# Nanobody replacements at a charged and nonpolar surface of RimI

A glutamate on a β-strand sits in the middle of the binding site, with helical arginines to one side and nonpolar strand residues to the other. The target is the ribosomal protein S18 acetylase RimI from Rhodobacterales, and the binder was a 125-residue nanobody. All structures and changes in binding came from computation, not experiment.

Target: MILRPLTEADRAPLAELWFEGWTVAHAAICPPELVALRSRDDFRRRIDADPASFLVTGPPGAPEGFVRIVGAELDQVYVAPDRMGTGLAAPMMAAAEAEMAARGIRDAHLIATLGNDRAARFYERQGWRDTGIRRVEVGTSAGPFALDVRRFEKRLA

Starting nanobody: QVQLQESGGGLVQAGGSLRLSCAASGRTFRINNMGWFRQAPGKEREFVAAISLTEGWTKYVDSVKGRFTISRDNSKNTVYLEMNSLKPEDTAVYYCGAYLSSTYFSSNPDDYDYWGQGTQVTVSS

Numbering runs sequentially along each chain, without an antibody scheme. Replacements were always in the nanobody, mainly in its binding loops, CDR1 to CDR3. Each variant was compared with the parent, the best design at that point.

## Phe29Val/Phe105His

Phe29Val/Phe105His gave a large predicted loss. Phe29 in CDR1 had only grazed the target, but Phe105 in CDR3 had rested on target Glu137 and Val138, making a backbone hydrogen bond with Glu137. Histidine's smaller, polar ring may have suited that surface less well. The variant could not be placed reliably, so its own contacts were unknown.

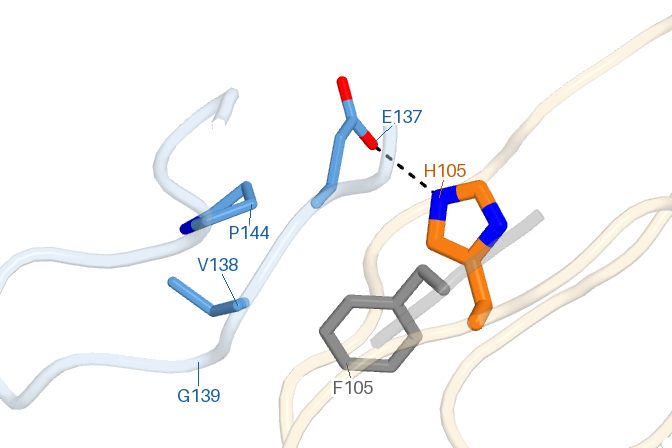
Phe105His near target Glu137, Val138 and Pro144, with the old side chain gray, the new one orange and target residues blue. Dashes in these pictures mark polar contacts in a single prediction; only those that persist from model to model count as bonds in the text.

## Asn32Glu/Lys59Arg

Asn32Glu/Lys59Arg was predicted to bind far more weakly. Asn32 in CDR1 had touched target Val70, a poor partner for a charge. Lys59, beside CDR2, had formed a salt bridge with target Glu137. Arginine kept the positive charge but changed its shape, and without a dependable model neither replacement could be singled out.

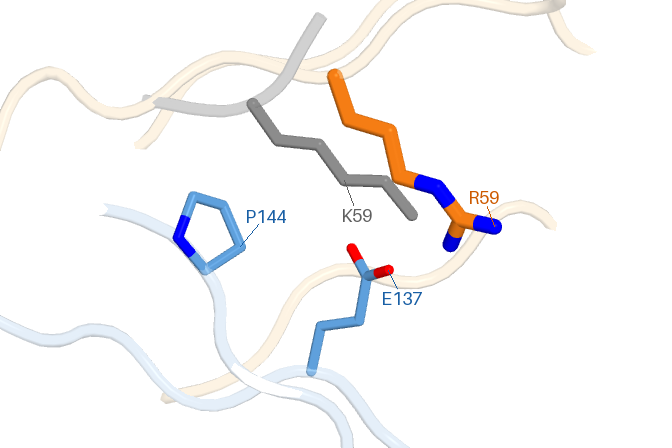
Lys59Arg beside target Glu137 and Pro144.

## Ser102Thr/Thr103Tyr

With Ser102Thr/Thr103Tyr, predicted affinity decreased sharply. Both original CDR3 residues had hydrogen-bonded to target Glu73, Ser102 through a backbone contact, and Thr103 also lay against target Asp75. No convincing complex emerged, perhaps because a branch and a bulky ring crowded this acidic strand surface.

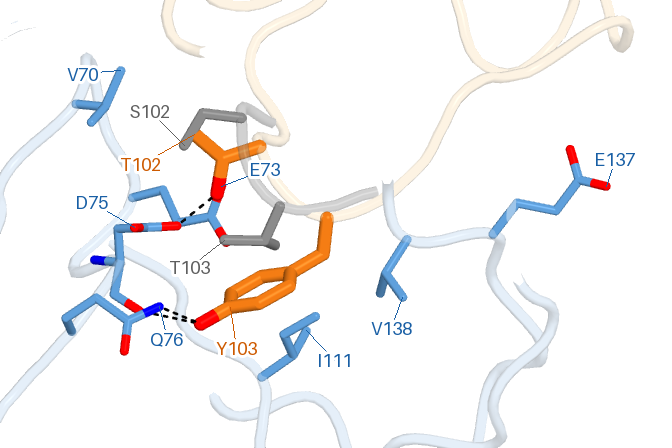
Ser102Thr/Thr103Tyr near target Val70, Glu73 and Asp75.

## Thr54Leu/Thr103Met

Thr54Leu/Thr103Met was expected to hurt considerably. Thr54 in CDR2 had lain against target Asp50, and Thr103 against target Glu73 and Asp75. Both replacements traded a hydroxyl near carboxylates for a longer nonpolar chain, a plausible mismatch, although the binding geometry was unresolved.

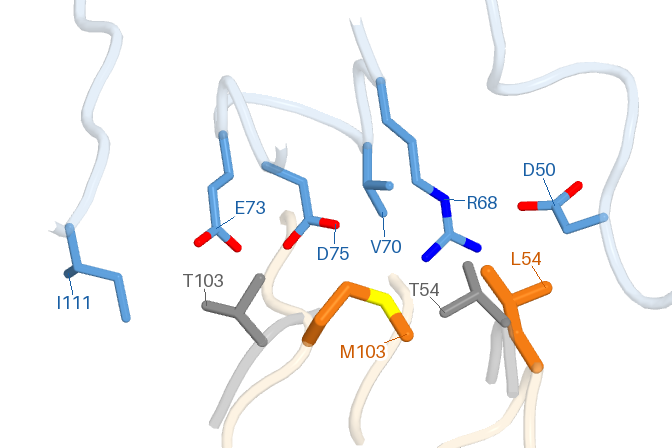
Thr54Leu/Thr103Met near target Asp50, Glu73 and Asp75.

## Thr103Val/Phe105Ser

A large predicted loss followed Thr103Val/Phe105Ser, with no trustworthy placement. Valine resembles threonine in shape but lacks a hydroxyl to offer target Glu73. Serine removed the ring that had covered target Glu137 and Val138, so either replacement could have been responsible.

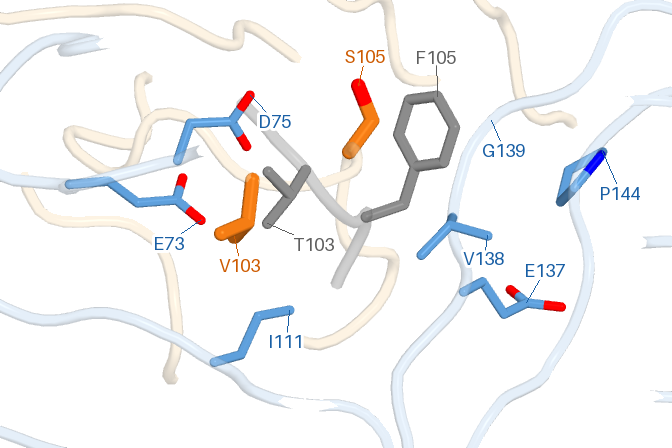
Thr103Val/Phe105Ser, laid onto the parent's pose, near target Glu73, Asp75, Glu137 and Val138.

## Tyr104Thr/Phe105Arg

Tyr104Thr/Phe105Arg lowered predicted affinity greatly and left the orientation uncertain. Tyr104 in CDR3 had covered target Ile111, Val136 and Val138 and hydrogen-bonded to target Arg151. Making two adjacent aromatic residues polar probably left this nonpolar patch poorly covered.

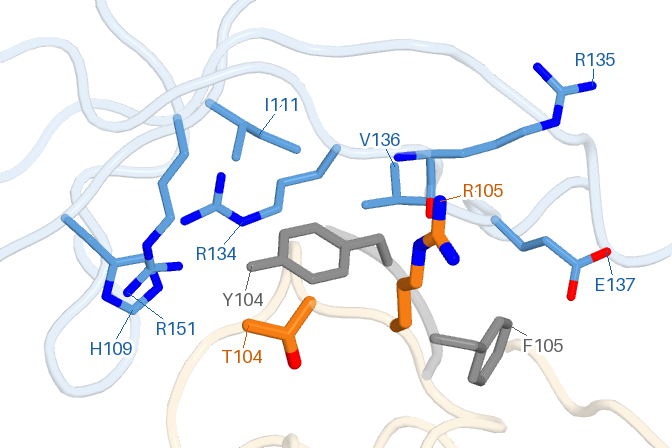
Tyr104Thr/Phe105Arg, laid onto the parent's pose, near target Ile111, Val136, Glu137 and Arg151.

## Phe29Ile/Ser102Asp

Phe29Ile/Ser102Asp was predicted to bind much more weakly. Phe29 had been peripheral, whereas Ser102 had contacted target Val70 and Glu73. Repulsion between aspartate and target Glu73 or Asp75 was possible, but there was no reliable complex to show it.

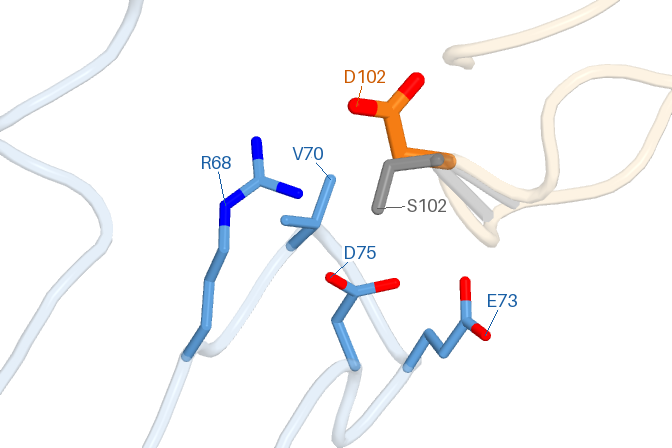
Ser102Asp near target Val70, Glu73 and Asp75.

## Arg30Ser/Glu55Tyr/Ser101Leu

Predicted affinity fell steeply with Arg30Ser/Glu55Tyr/Ser101Leu, and no placement was secure. Arg30 in CDR1 and Ser101 in CDR3 had only brushed the target. Glu55 in CDR2, however, had formed salt bridges with target Arg46 and Arg68, making the removal of its charge the likeliest cause.

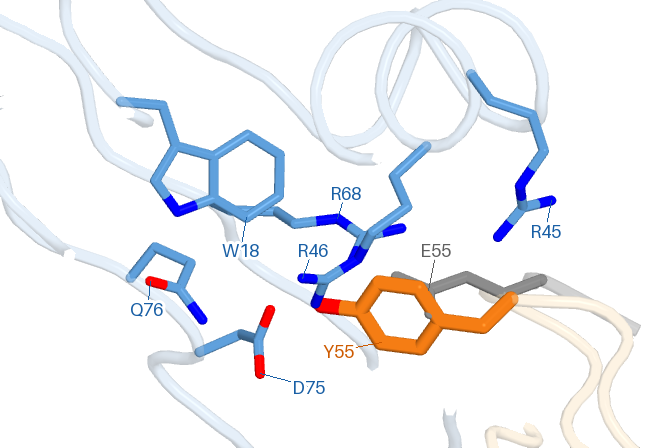
Glu55Tyr, laid onto the parent's pose, near target Arg46 and Arg68.

## Arg30Lys/Ser101Arg/Thr103Pro

Arg30Lys/Ser101Arg/Thr103Pro was expected to hurt badly. Lysine conserved a peripheral charge, while arginine added bulk near target Glu73 and His109. Proline restricts the backbone and has neither an amide hydrogen nor a hydroxyl to donate to Glu73, which may explain why no dependable complex resulted.

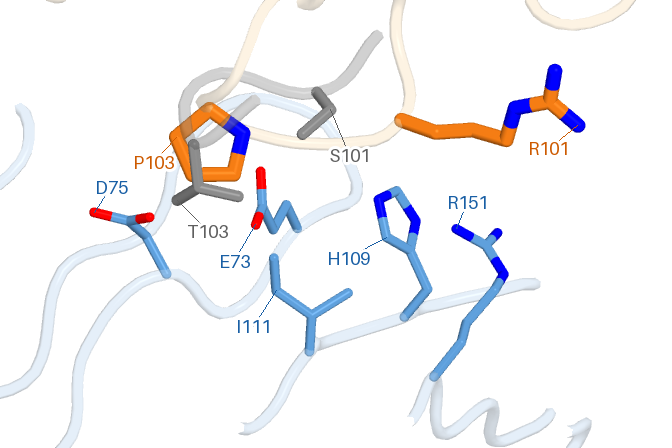
Ser101Arg/Thr103Pro, laid onto the parent's pose, near target Glu73, Asp75 and His109.

## Arg30His/Phe105Val

Arg30His/Phe105Val produced a large predicted loss and an uncertain complex. Arg30 had merely skimmed the target around Gly71 and Ile105. The more suggestive change was valine, probably too short to replace the phenylalanine ring against target Glu137 and Val138.

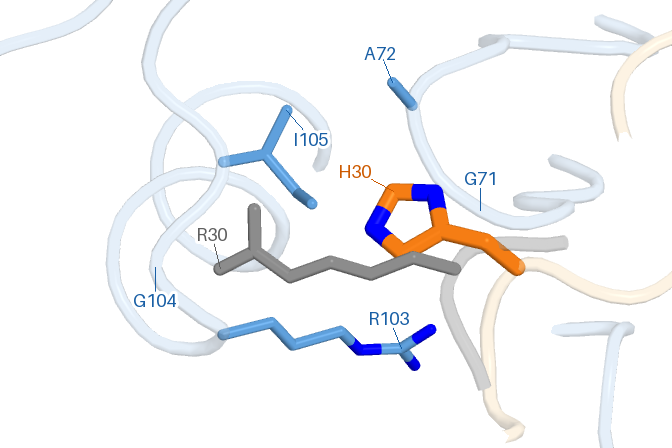
Arg30His near target Gly71, Arg103, Gly104 and Ile105.

## Glu55Arg/Leu100Met/Thr103Leu

For Glu55Arg/Leu100Met/Thr103Leu, predicted affinity decreased drastically. Leu100 in CDR3 had made no lasting contact. The other replacements reversed the charge facing target Arg46 and Arg68 and removed the hydroxyl beside target Glu73. Either could have disrupted the interface, which could not be modelled reliably.

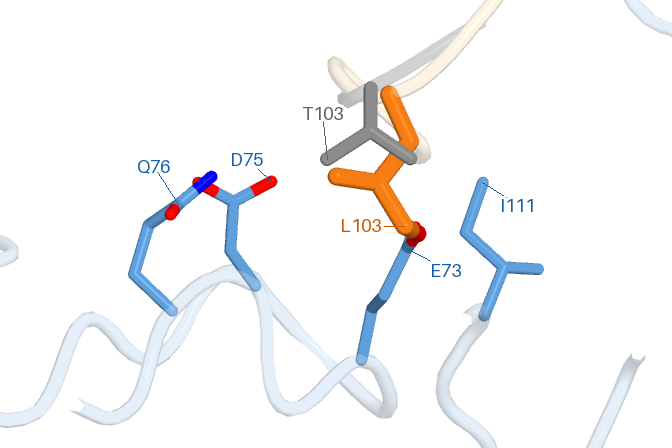
Thr103Leu near target Glu73, Asp75 and Ile111.

## Trp57Phe/Ser102Gly

Trp57Phe/Ser102Gly gave a predicted gain and became the parent. In CDR2, Phe57 retained tryptophan's contacts with target Gly139 and Thr140, gave up Arg45 and Ser141, and reached Arg46. Gly102 lost serine's hydrogen bond to target Glu73 and its contact with Val70. Meanwhile, binder Thr54 settled against target Val70 and binder Glu55 against target Arg68. Smaller side chains may have let the loops seat better.

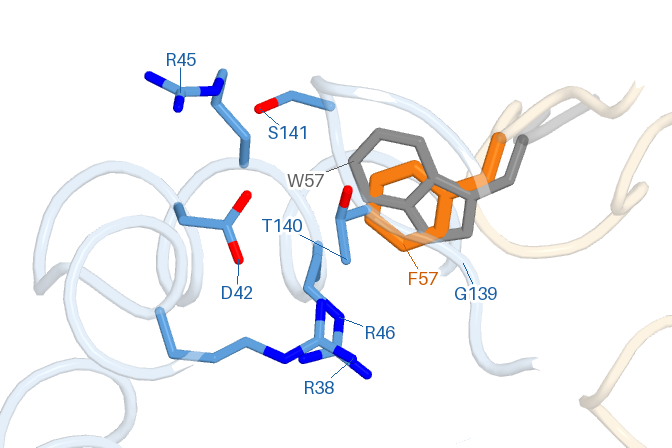
Trp57Phe near target Arg45, Arg46, Gly139 and Thr140.

## Asn32Gly/Phe57Tyr/Phe105Trp

Asn32Gly/Phe57Tyr/Phe105Trp was predicted to bind more weakly and was dropped. Tyr57 added hydrogen bonds to target Asp42 and Arg45, and Trp105 kept the backbone bond to target Glu137 while spreading onto Val138 and Pro144. However, Gly32 and Thr103 both lost packing against target Val70. That loss may have outweighed the additions: new hydrogen bonds need not improve an interface.

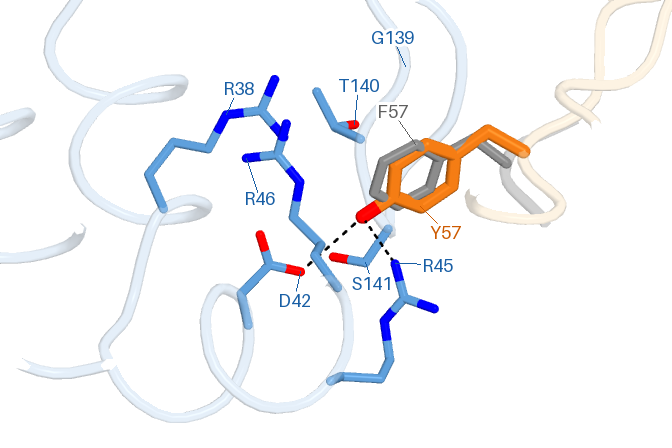
Phe57Tyr near target Asp42, Arg45 and Arg46.

## Arg30Leu/Thr54Ser/Leu100Glu

Predicted affinity increased with Arg30Leu/Thr54Ser/Leu100Glu, which was carried forward. Ser54 stayed against target Asp50 but lost threonine's contact with Val70. Leu30 grazed target Gly71 instead of Ile105, and Glu100 came just within reach of target His109. These small shifts did not explain the gain.

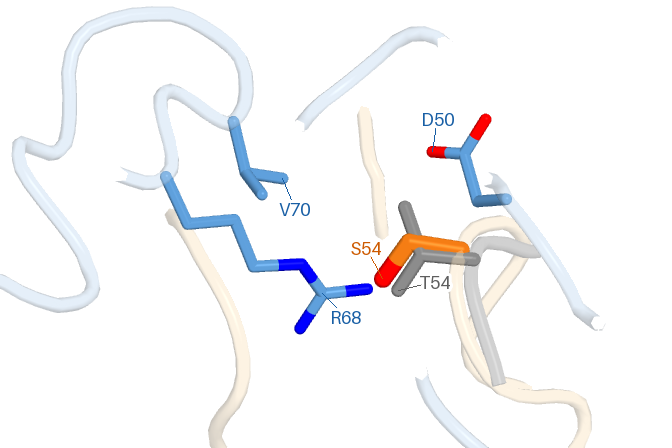
Thr54Ser near target Asp50, Arg68 and Val70.

## Ser52Ile/Tyr104Ile

Ser52Ile/Tyr104Ile was expected to help and became the next parent. Ile52 in CDR2 brushed target Gly139, where serine had made no lasting contact. Ile104 kept target Val136 but gave up Ile111, Val138 and the hydrogen bond to Arg151. Elsewhere, binder Ser101 and Phe105 gained packing on target Ala72 and Pro144, respectively, while binder Lys59 and Thr103 lost packing on target Glu137 and Val70. A compact nonpolar residue at 104 may have allowed CDR3 to settle differently, though its effect was not isolated.

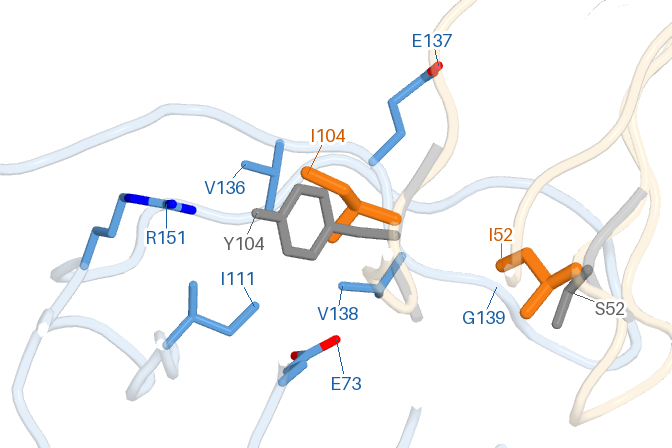
Ser52Ile/Tyr104Ile near target Ile111, Val136, Gly139 and Arg151.

## Asp110Glu/Asp113Asn

Asp110Glu/Asp113Asn left predicted affinity essentially unchanged, and the parent was retained. Neither CDR3 position held a persistent target contact before or after, consistent with the indifference to a longer side chain and a lost charge.

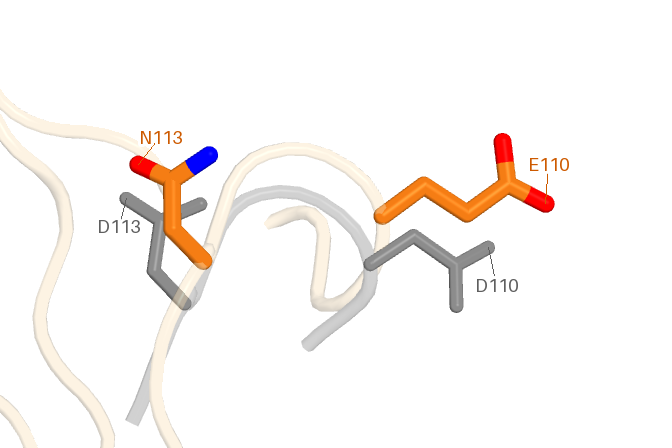
Asp110Glu/Asp113Asn, with no target residue close enough to draw.

## What the predictions favor

The best design carried Arg30Leu/Ser52Ile/Thr54Ser/Trp57Phe/Leu100Glu/Ser102Gly/Tyr104Ile. It was predicted to bind far more tightly than the starting nanobody, with a confidently modelled interface.

Final nanobody: QVQLQESGGGLVQAGGSLRLSCAASGRTFLINNMGWFRQAPGKEREFVAAIILSEGFTKYVDSVKGRFTISRDNSKNTVYLEMNSLKPEDTAVYYCGAYESGTIFSSNPDDYDYWGQGTQVTVSS

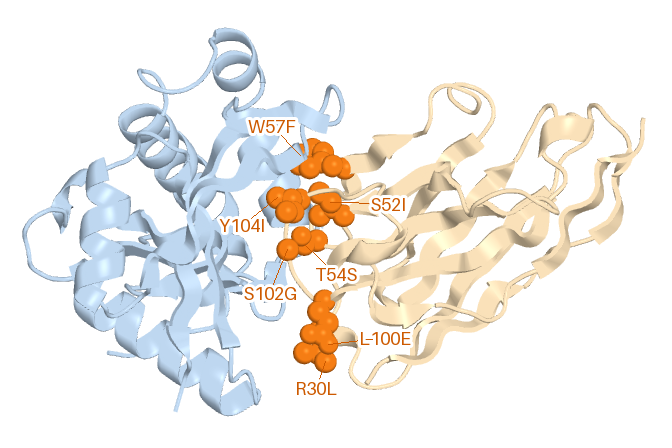
The final complex, with the target pale blue, the nanobody pale orange and side chains differing from the start as orange spheres.

Because replacements always came in groups, the preferences at individual positions are inferences. The predictions favored three polar anchors on the binder: acidic Glu55 between target Arg46 and Arg68, basic Lys59 paired with target Glu137, and the small hydroxyl-bearing Thr103 bonded to target Glu73 and Asp75.

Around these, they favored moderately sized nonpolar groups: Phe105 along target Glu137 to Gly139 and Pro144, with its backbone bond to Glu137; Phe57 between target Arg46 and the Gly139 to Ser141 stretch; Ile104 on target Val136; and Phe29 on target Ile105. Small residues suited the surface near target Val70, which binder Asn32 and Ser54 touched, with Ser101 against target Gly71 and Ala72 and glycine at binder position 102.

The changes to avoid in the binder were removing the negative charge at 55, placing bulky or nonpolar residues at 103, adding a branch or an acid at 102, and putting small or polar residues at 105. Overall, the predictions favored matched charges and compact packing over simply adding contacts.